User: The target is a PIN domain-containing protein from Cellulomonas.

Target sequence: MTRFAIDAPVAVGLVRAEVVVPPEHSLVGPGVLRSDALALLREEVLRGERTRREGFADLDGIAMLRIRLLADRVTRRVAWQLADQVPWADVRRAEYLAVARLQGDVLVSADDALRAGASAVGIATADVADLRSALG

Starting nanobody, numbered sequentially: EVQLVESGGGLVQPGGSLRLSCTTSTSLSRFYSMGWYRQAPGKQRELVASILSSGVRVYADSMKGRFTISRDNARNTVFLEMNNLTTEDTAVYYCNAKERITDDDEDEYWGQGTQVTVSS

Modelled complex:
Amino acid sequence: MTRFAIDAPVAVGLVRAEVVVPPEHSLVGPGVLRSDALALLREEVLRGERTRREGFADLDGIAMLRIRLLADRVTRRVAWQLADQVPWADVRRAEYLAVARLQGDVLVSADDALRAGASAVGIATADVADLRSALG
Amino acid sequence: EVQLVESGGGLVQPGGSLRLSCTTSTSLSRFYSMGWYRQAPGKQRELVASILSSGVRVYADSMKGRFTISRDNARNTVFLEMNNLTTEDTAVYYCNAKERITDDDEDEYWGQGTQVTVSS
């Protein structure tokens, strides 16, 4: 069993590819992941990259994605501490690091800033392609 | 008691290749992560590569494309194939294994290390 910490673009990609997370693996993320996915999807529609119908279908897919979301007191405190250590002014991005530290075996993201922050605090990262191969 | 035994280190010229092996005293299925760290004189120990129980491979950015991690579950062995070696790769290489105890806790095991020296 591997616990994959993911960000919103990765979650959207899994939904679009209709990936079913096998029971021997798990996805984890911060509670803000759903808000970040909402913002990402709406921006794509506003730019004309997807229709409103497609955006709402993706949003429904995010709601149905099998993922454990962490938003408890410990996670928020760790996010504050990691933001100080990187350092970042933006604690929202550090919530992804906190979840990866607390409940993830590897962080999967294509976002350069998030990956650089993970490296700065010793959090292992992997490519999206590796996640897709492992899930199936 | 978990034991990790490294082999395959040695002296190699720049541009050369080496293959490191790490054999465990127990099944690899016990560990959620196995891999390799290295430590050069005067430097901190750093991750080189690891393989997760899912088969996902993690590489430090500087090793990507030159090093390949693999495993043989039947022989309880993890390998690191190192290609295009430079003097910057000179270090003691340590095998590492991590076992999940709870969602919040793990045990970590280390080998004694094997020296890799890249010298012309």

All structures and binding outcomes here are computed from modelled complexes, not measured.

In the first trial, does Arg100Lys make the binder stick better? Arg100, in CDR3, forms a salt bridge with target Asp105 and lies against target Arg3 despite their like charges.

Reply: No, predicted binding is far worse, and the start remains the reference. No reliable pose emerges. Lysine keeps the charge, so arginine's reach or flat guanidinium group probably matters.

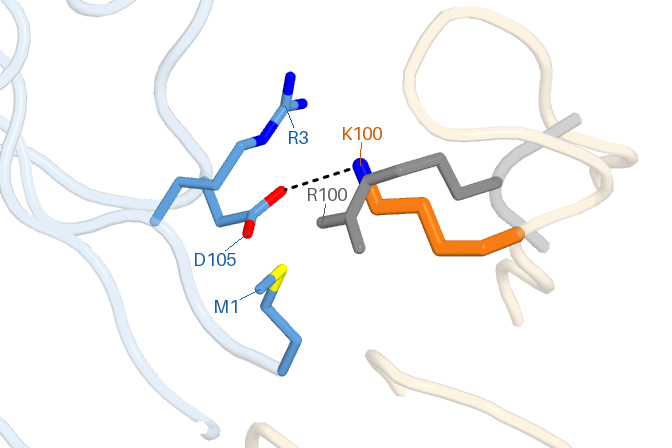
Arg100Lys near target Met1, Arg3 and Asp105, with the old side chain gray, the new one orange and target residues blue. These views use one predicted model apiece and draw its polar contacts as dashes; some don't hold up in repeat predictions, and the text doesn't count them.

User: Tell me what Leu52Ile with Arg100Gln does to affinity. Leu52, in CDR2, rests on target Val106, and Arg100 pairs with target Asp105.

Reply: It lowers predicted affinity sharply, leaving no dependable pose. Glutamine cannot form the salt bridge, though isoleucine's different branching may also contribute.

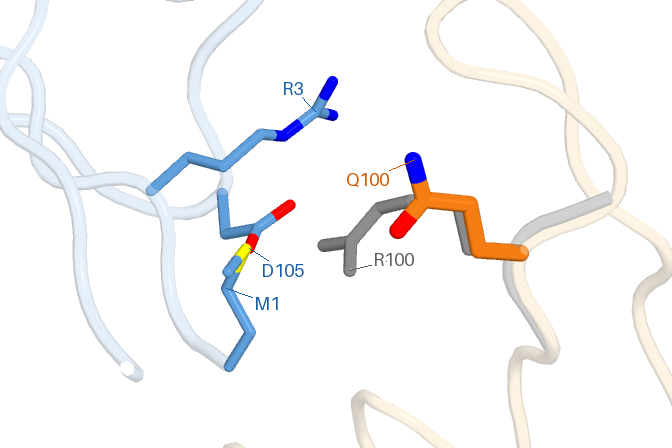
Arg100Gln overlaid on the reference pose, near target Met1, Arg3 and Asp105.

User: Evaluate Tyr32Leu with Val56Asn against the reference. Tyr32, in CDR1, touches target Asp105, while Val56, in CDR2, contacts target Phe4 and Asp130.

Reply: It probably underperforms by a wide margin, and its placement is uncertain. Polar asparagine may suit Phe4 poorly, but neither replacement is isolated.

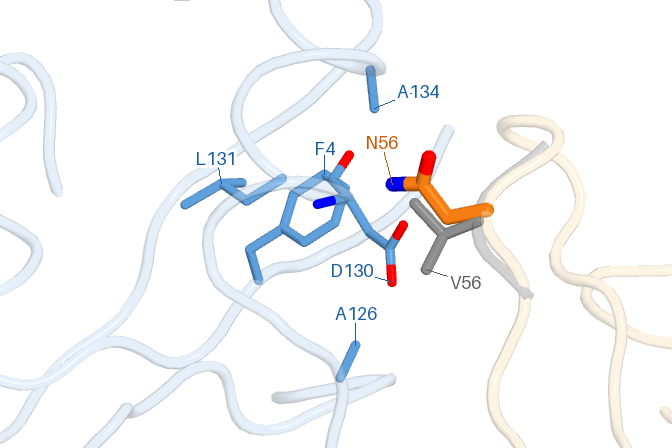
Val56Asn overlaid on the reference pose, near target Phe4, Ala126 and Asp130.

User: Characterise the outcome of Leu52Pro with Val56Asn, at the positions touching target Val106 and Phe4, respectively.

Reply: Predicted binding is severely impaired, with no convincing complex. Proline could distort CDR2, and asparagine again replaces a nonpolar contact. Either might be responsible.

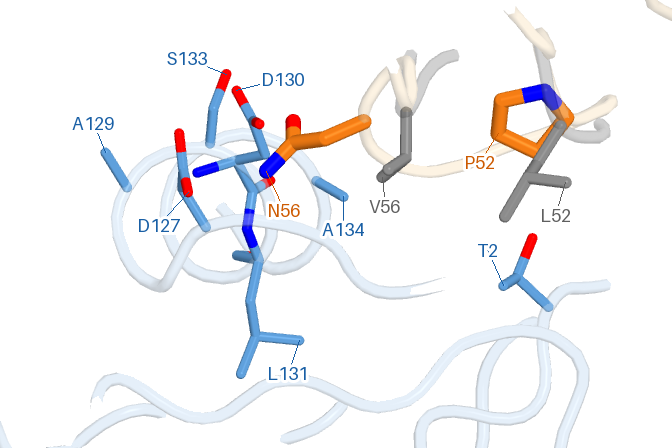
Leu52Pro and Val56Asn overlaid on the reference pose, near target Thr2, Asp130 and Ala134.

User: Does Val56Asp alone, where valine meets target Phe4 and Asp130, help the binder stick?

Reply: No, predicted binding is much worse, and no pose is trustworthy. A carboxylate would probably be costly to bury against Phe4 and be repelled by Asp130.

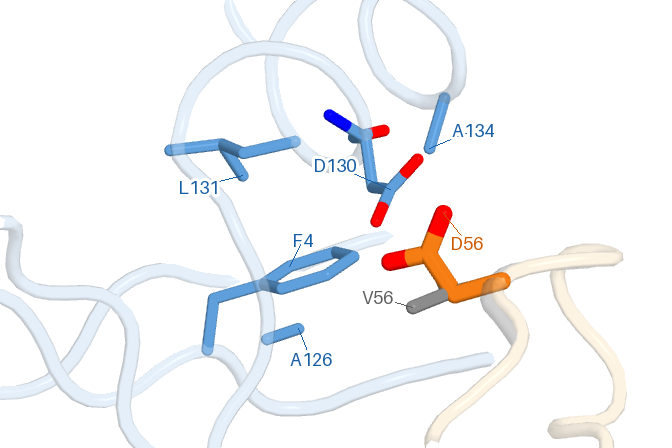
Val56Asp overlaid on the reference pose, near target Phe4, Ala126 and Asp130.

User: Tell me what Ser54Ala with Val58Leu does to affinity. Both are in CDR2, where Ser54 hydrogen-bonds to target Thr2 through side chain and backbone, and Val58 touches target Ala124.

Reply: It raises predicted affinity, and this design becomes the reference. Ala54 keeps the backbone bond and nestles against target Thr2, Phe4 and His25, while Leu58 stays on Ala124. Binder Leu52 gains contact with target Thr2 and Asp105, although binder Lys64 loses a salt bridge to target Asp127. Better nonpolar packing is a plausible reason, from either replacement or both.

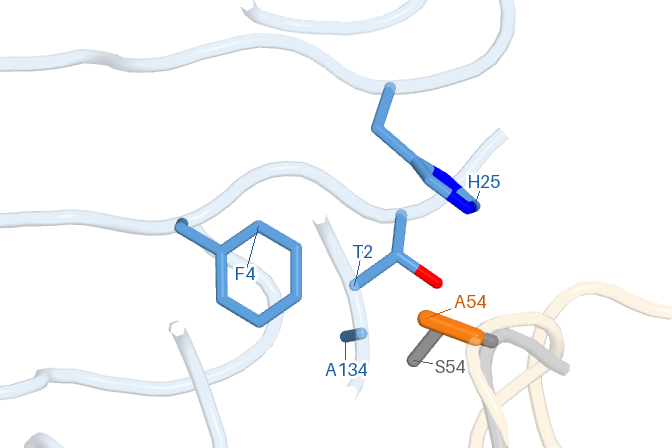
Ser54Ala near target Thr2, Phe4 and His25.

User: Evaluate Val56Tyr with Arg100Asn. Val56 rests on target Phe4, and Arg100 now bonds to the target's Met1 backbone as well as contacting Arg3 and Asp105.

Reply: It probably falls far below the reference, with no credible pose. Asparagine lacks arginine's length and charge, and tyrosine may be too bulky, but their effects cannot be separated.

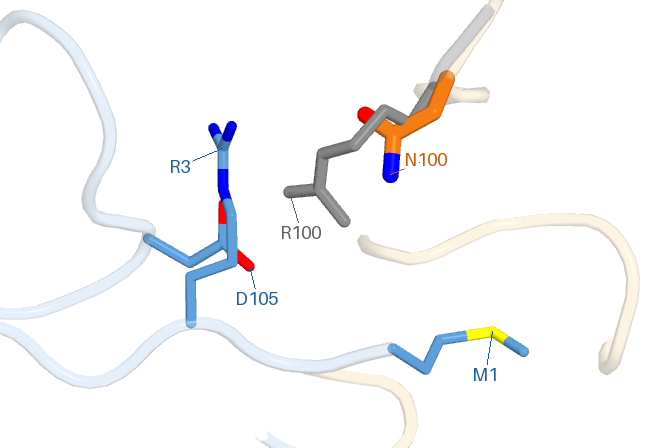
Arg100Asn overlaid on the reference pose, near target Met1, Arg3 and Asp105.

User: Characterise the outcome of Leu58Phe, where leucine lies against target Ala124.

Reply: Predicted binding is greatly impaired, and the binder has no settled position. The rigid ring probably fits poorly where leucine is accommodated.

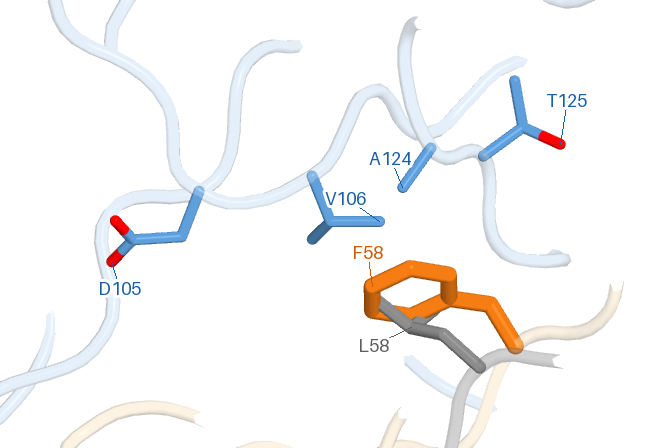
Leu58Phe near target Asp105, Val106, Ala124 and Thr125.

User: Does Leu28Ile with Leu58Val make it stick better? Leu28, in CDR1, has no lasting target contact, while Leu58 touches target Ala124.

Reply: No, predicted binding is worse. Ile28 stays off the target, Val58 still reaches Ala124, and binder Lys64 approaches the like-charged target Arg115. Valine may fill the space less well than leucine, though an indirect effect of Ile28 remains possible.

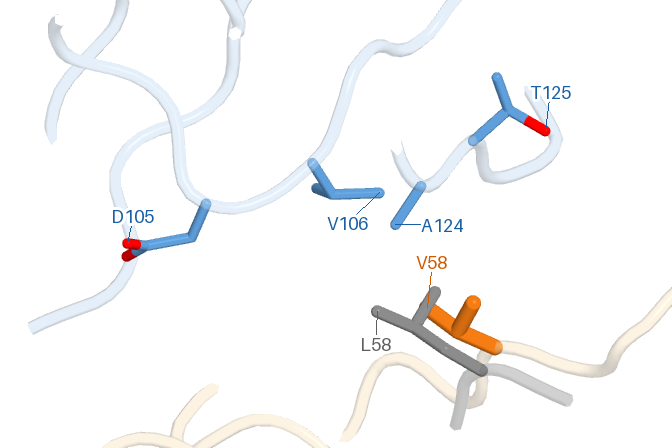
Leu58Val near target Asp105, Val106, Ala124 and Thr125.

User: Tell me what Ser53His with Arg100His does to affinity. Ser53, in CDR2, hydrogen-bonds to target Thr2, and Arg100 engages target Met1, Arg3 and Asp105.

Reply: It lowers predicted affinity steeply, yielding no reliable complex. A short, mostly neutral histidine probably cannot replace Arg100's salt bridge. The part played by His53 is unclear.

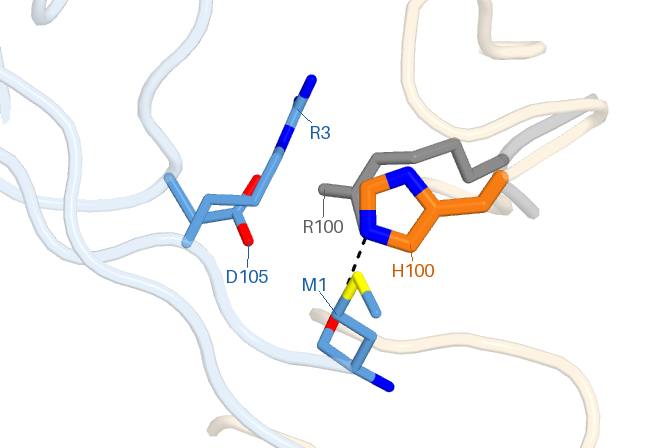
Arg100His near target Met1, Arg3 and Asp105.

User: Evaluate Ser29Glu with Ser53Lys. Ser29, in CDR1, makes no steady target contact, whereas Ser53 bonds to target Thr2.

Reply: It probably matches the reference, which stays in place. Glu29 remains clear of the target, and Lys53 only grazes target Met1 and Thr2. Serine's hydrogen bonds therefore seem dispensable, at least in this pairing.

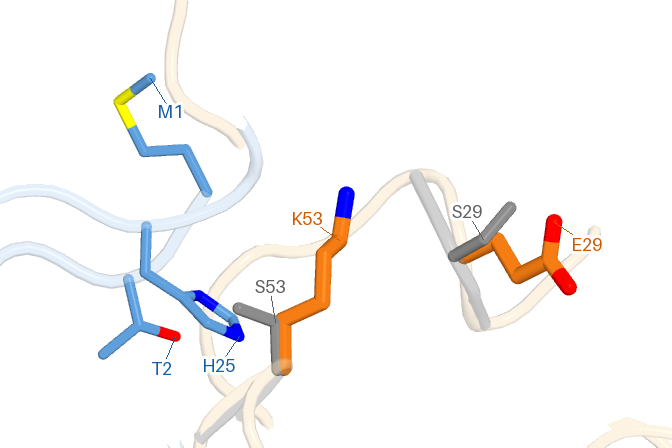
Ser53Lys and Ser29Glu, with target Met1, Thr2 and His25.

User: Characterise the outcome of Asp103His. This CDR3 aspartate forms a salt bridge with target Arg68, and its backbone bonds to target Arg3 and Gln103.

Reply: Predicted binding is impaired. His103 keeps the backbone bond to Arg3 and hydrogen-bonds to Arg68, but the salt bridge and the Gln103 bond disappear. Those losses may contribute, without showing that the position needs an acid.

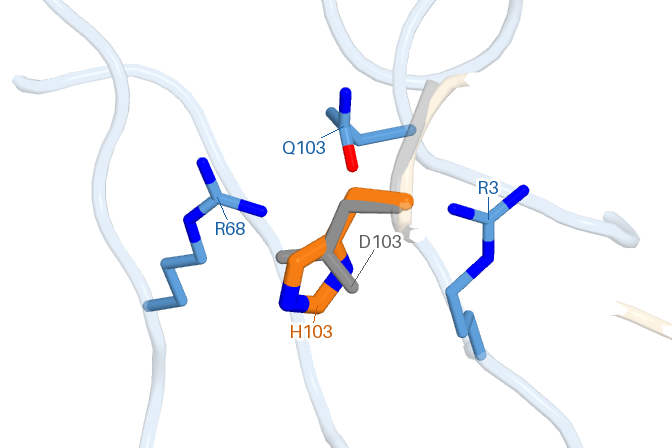
Asp103His near target Arg3, Arg68 and Gln103.

User: Does Arg100Leu alone improve binding, at the position contacting target Met1, Arg3 and Asp105?

Reply: No, predicted binding is far worse, without a dependable pose. Leucine offers neither charge nor side-chain hydrogen bonds. Together with the lysine result, this suggests a need for arginine itself.

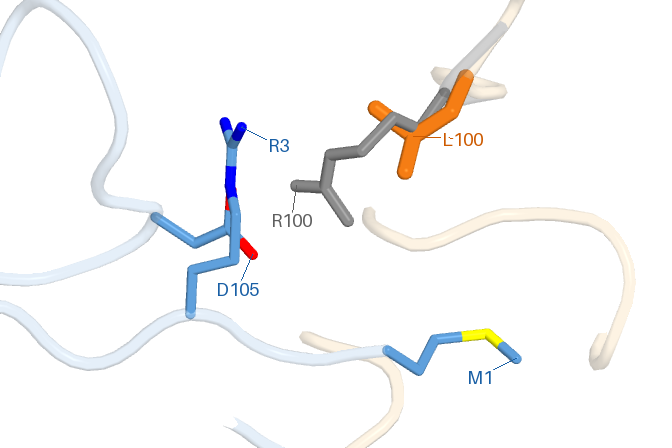
Arg100Leu overlaid on the reference pose, near target Met1, Arg3 and Asp105.

User: Tell me what Tyr32Val does to affinity. The tyrosine leans on target Asp105.

Reply: It raises predicted affinity, giving a new reference. Val32 merely brushes target Met1, and binder Glu106 comes near the like-charged target Asp105. These contacts do not explain the gain, though removing the ring might ease crowding.

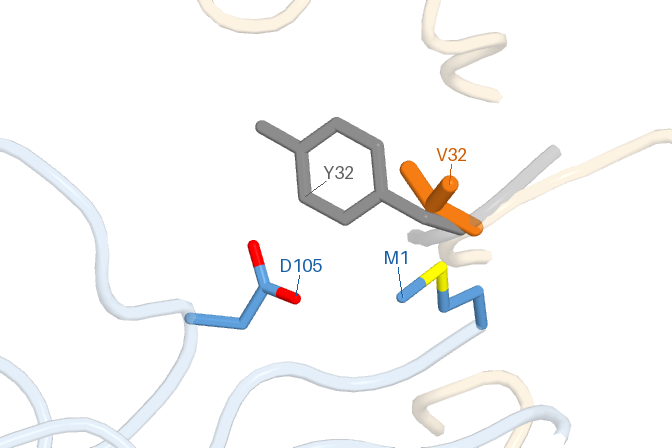
Tyr32Val near target Met1 and Asp105.

User: Evaluate Leu52Phe with Ala54Glu. Leu52 contacts target Thr2, Asp105 and Val106, while Ala54 sits against target Thr2, Phe4 and His25.

Reply: It probably does far worse than the reference, and no convincing pose appears. Both replacements add bulk at close contacts, and glutamate brings charge beside Phe4, so either could disrupt the fit.

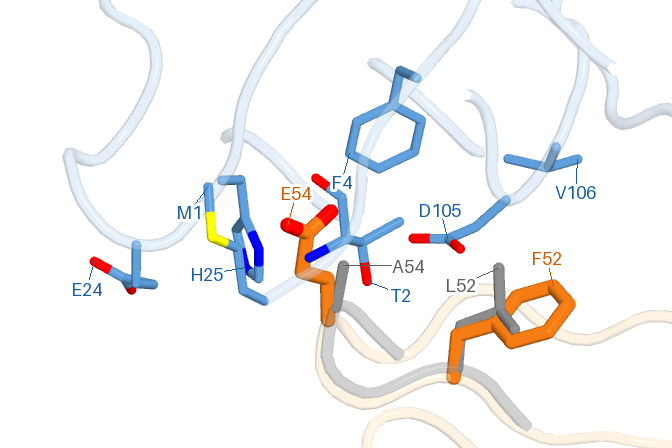
Leu52Phe and Ala54Glu overlaid on the reference pose, near target Thr2, Phe4, His25 and Val106.

User: Characterise the outcome of Ala54Ser with Asp103Tyr. Ala54 touches target Thr2, Phe4 and His25, and in this reference Asp103 only skims target Arg3, Arg68 and Gln103.

Reply: Predicted binding is strongly impaired. Tyr103 lies against target Met1, Arg3, Arg68 and Gln103 and hydrogen-bonds to target Ser26, while binder Asp104 and Glu106 gain salt bridges. Ser54 regains its side-chain bond to Thr2 but loses Phe4 and His25. That lost packing may matter, yet the replacements are not separated, and the added contacts do not explain the drop.

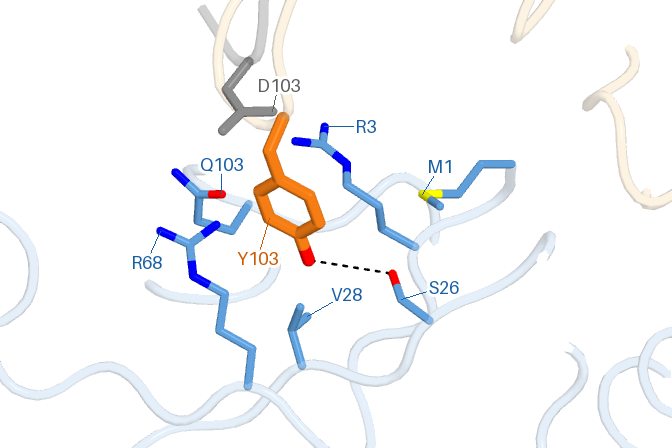
Asp103Tyr near target Met1, Arg3, Ser26, Arg68 and Gln103.

User: Does Asp103Arg with Asp107Leu make the binder stick better? Asp103 lightly touches target Arg3, Arg68 and Gln103, while Asp107, also in CDR3, has no persistent target contact.

Reply: Yes, predicted binding improves, and this becomes the reference. Arg103 bonds through its backbone to Arg3 and lies against Arg68 despite the like charge, while Leu107 stays off the target. Arginines can stack, and both replacements make a very acidic loop less negative. Either effect might help, and neither replacement can take sole credit.

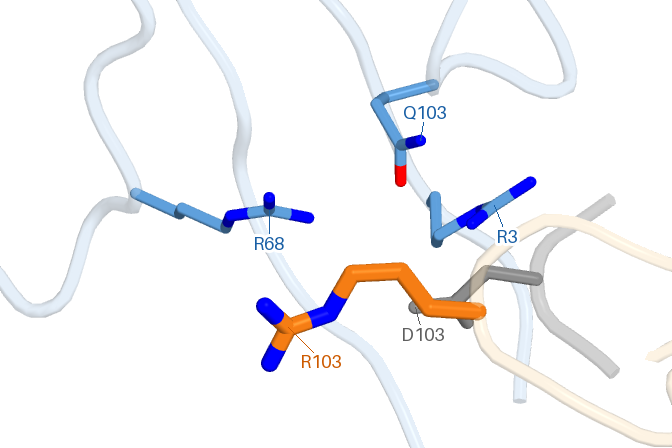
Asp103Arg near target Arg3, Arg68 and Gln103.

User: Which design is best overall, and what does this target want?

Reply: The best carries Tyr32Val, Ser54Ala, Val58Leu, Asp103Arg and Asp107Leu. It is predicted to bind far better than the start, with a confidently modelled interface.

Final sequence: EVQLVESGGGLVQPGGSLRLSCTTSTSLSRFVSMGWYRQAPGKQRELVASILSAGVRLYADSMKGRFTISRDNARNTVFLEMNNLTTEDTAVYYCNAKERITRDDELEYWGQGTQVTVSS

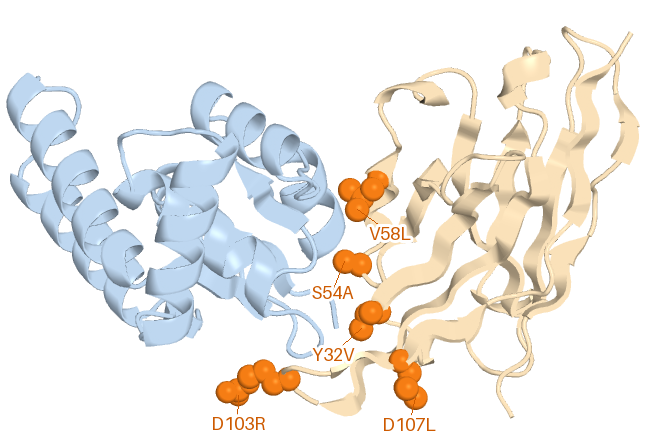
The whole final complex, with the target pale blue, the binder pale orange and side chains that differ from the start as orange spheres.

The predictions favor a binder that holds the target's N-terminal residues with CDR2 and CDR3. The clearest preference is for Arg100, which engages target Met1, Arg3 and Asp105. Every design that replaces it fares far worse, even with lysine.

In CDR2, they favor small or medium nonpolar side chains: Leu52 on target Val106, Ala54 against Thr2, Phe4 and His25, Val56 on Phe4, and Leu58 on Ala124. The evidence for Leu52 and Ala54 comes only from paired replacements. Position 53 seems more tolerant, accepting lysine alongside Glu29.

Elsewhere, the models prefer valine to tyrosine at 32, and Arg103 paired with Leu107 to the original aspartates, with binder Asp104 still bonding to target Gln103. They argue against aspartate at 56, phenylalanine at 58 and histidine at 103, and, less certainly, against added bulk at 52 or 54. A richer set of contacts does not by itself mean better predicted binding.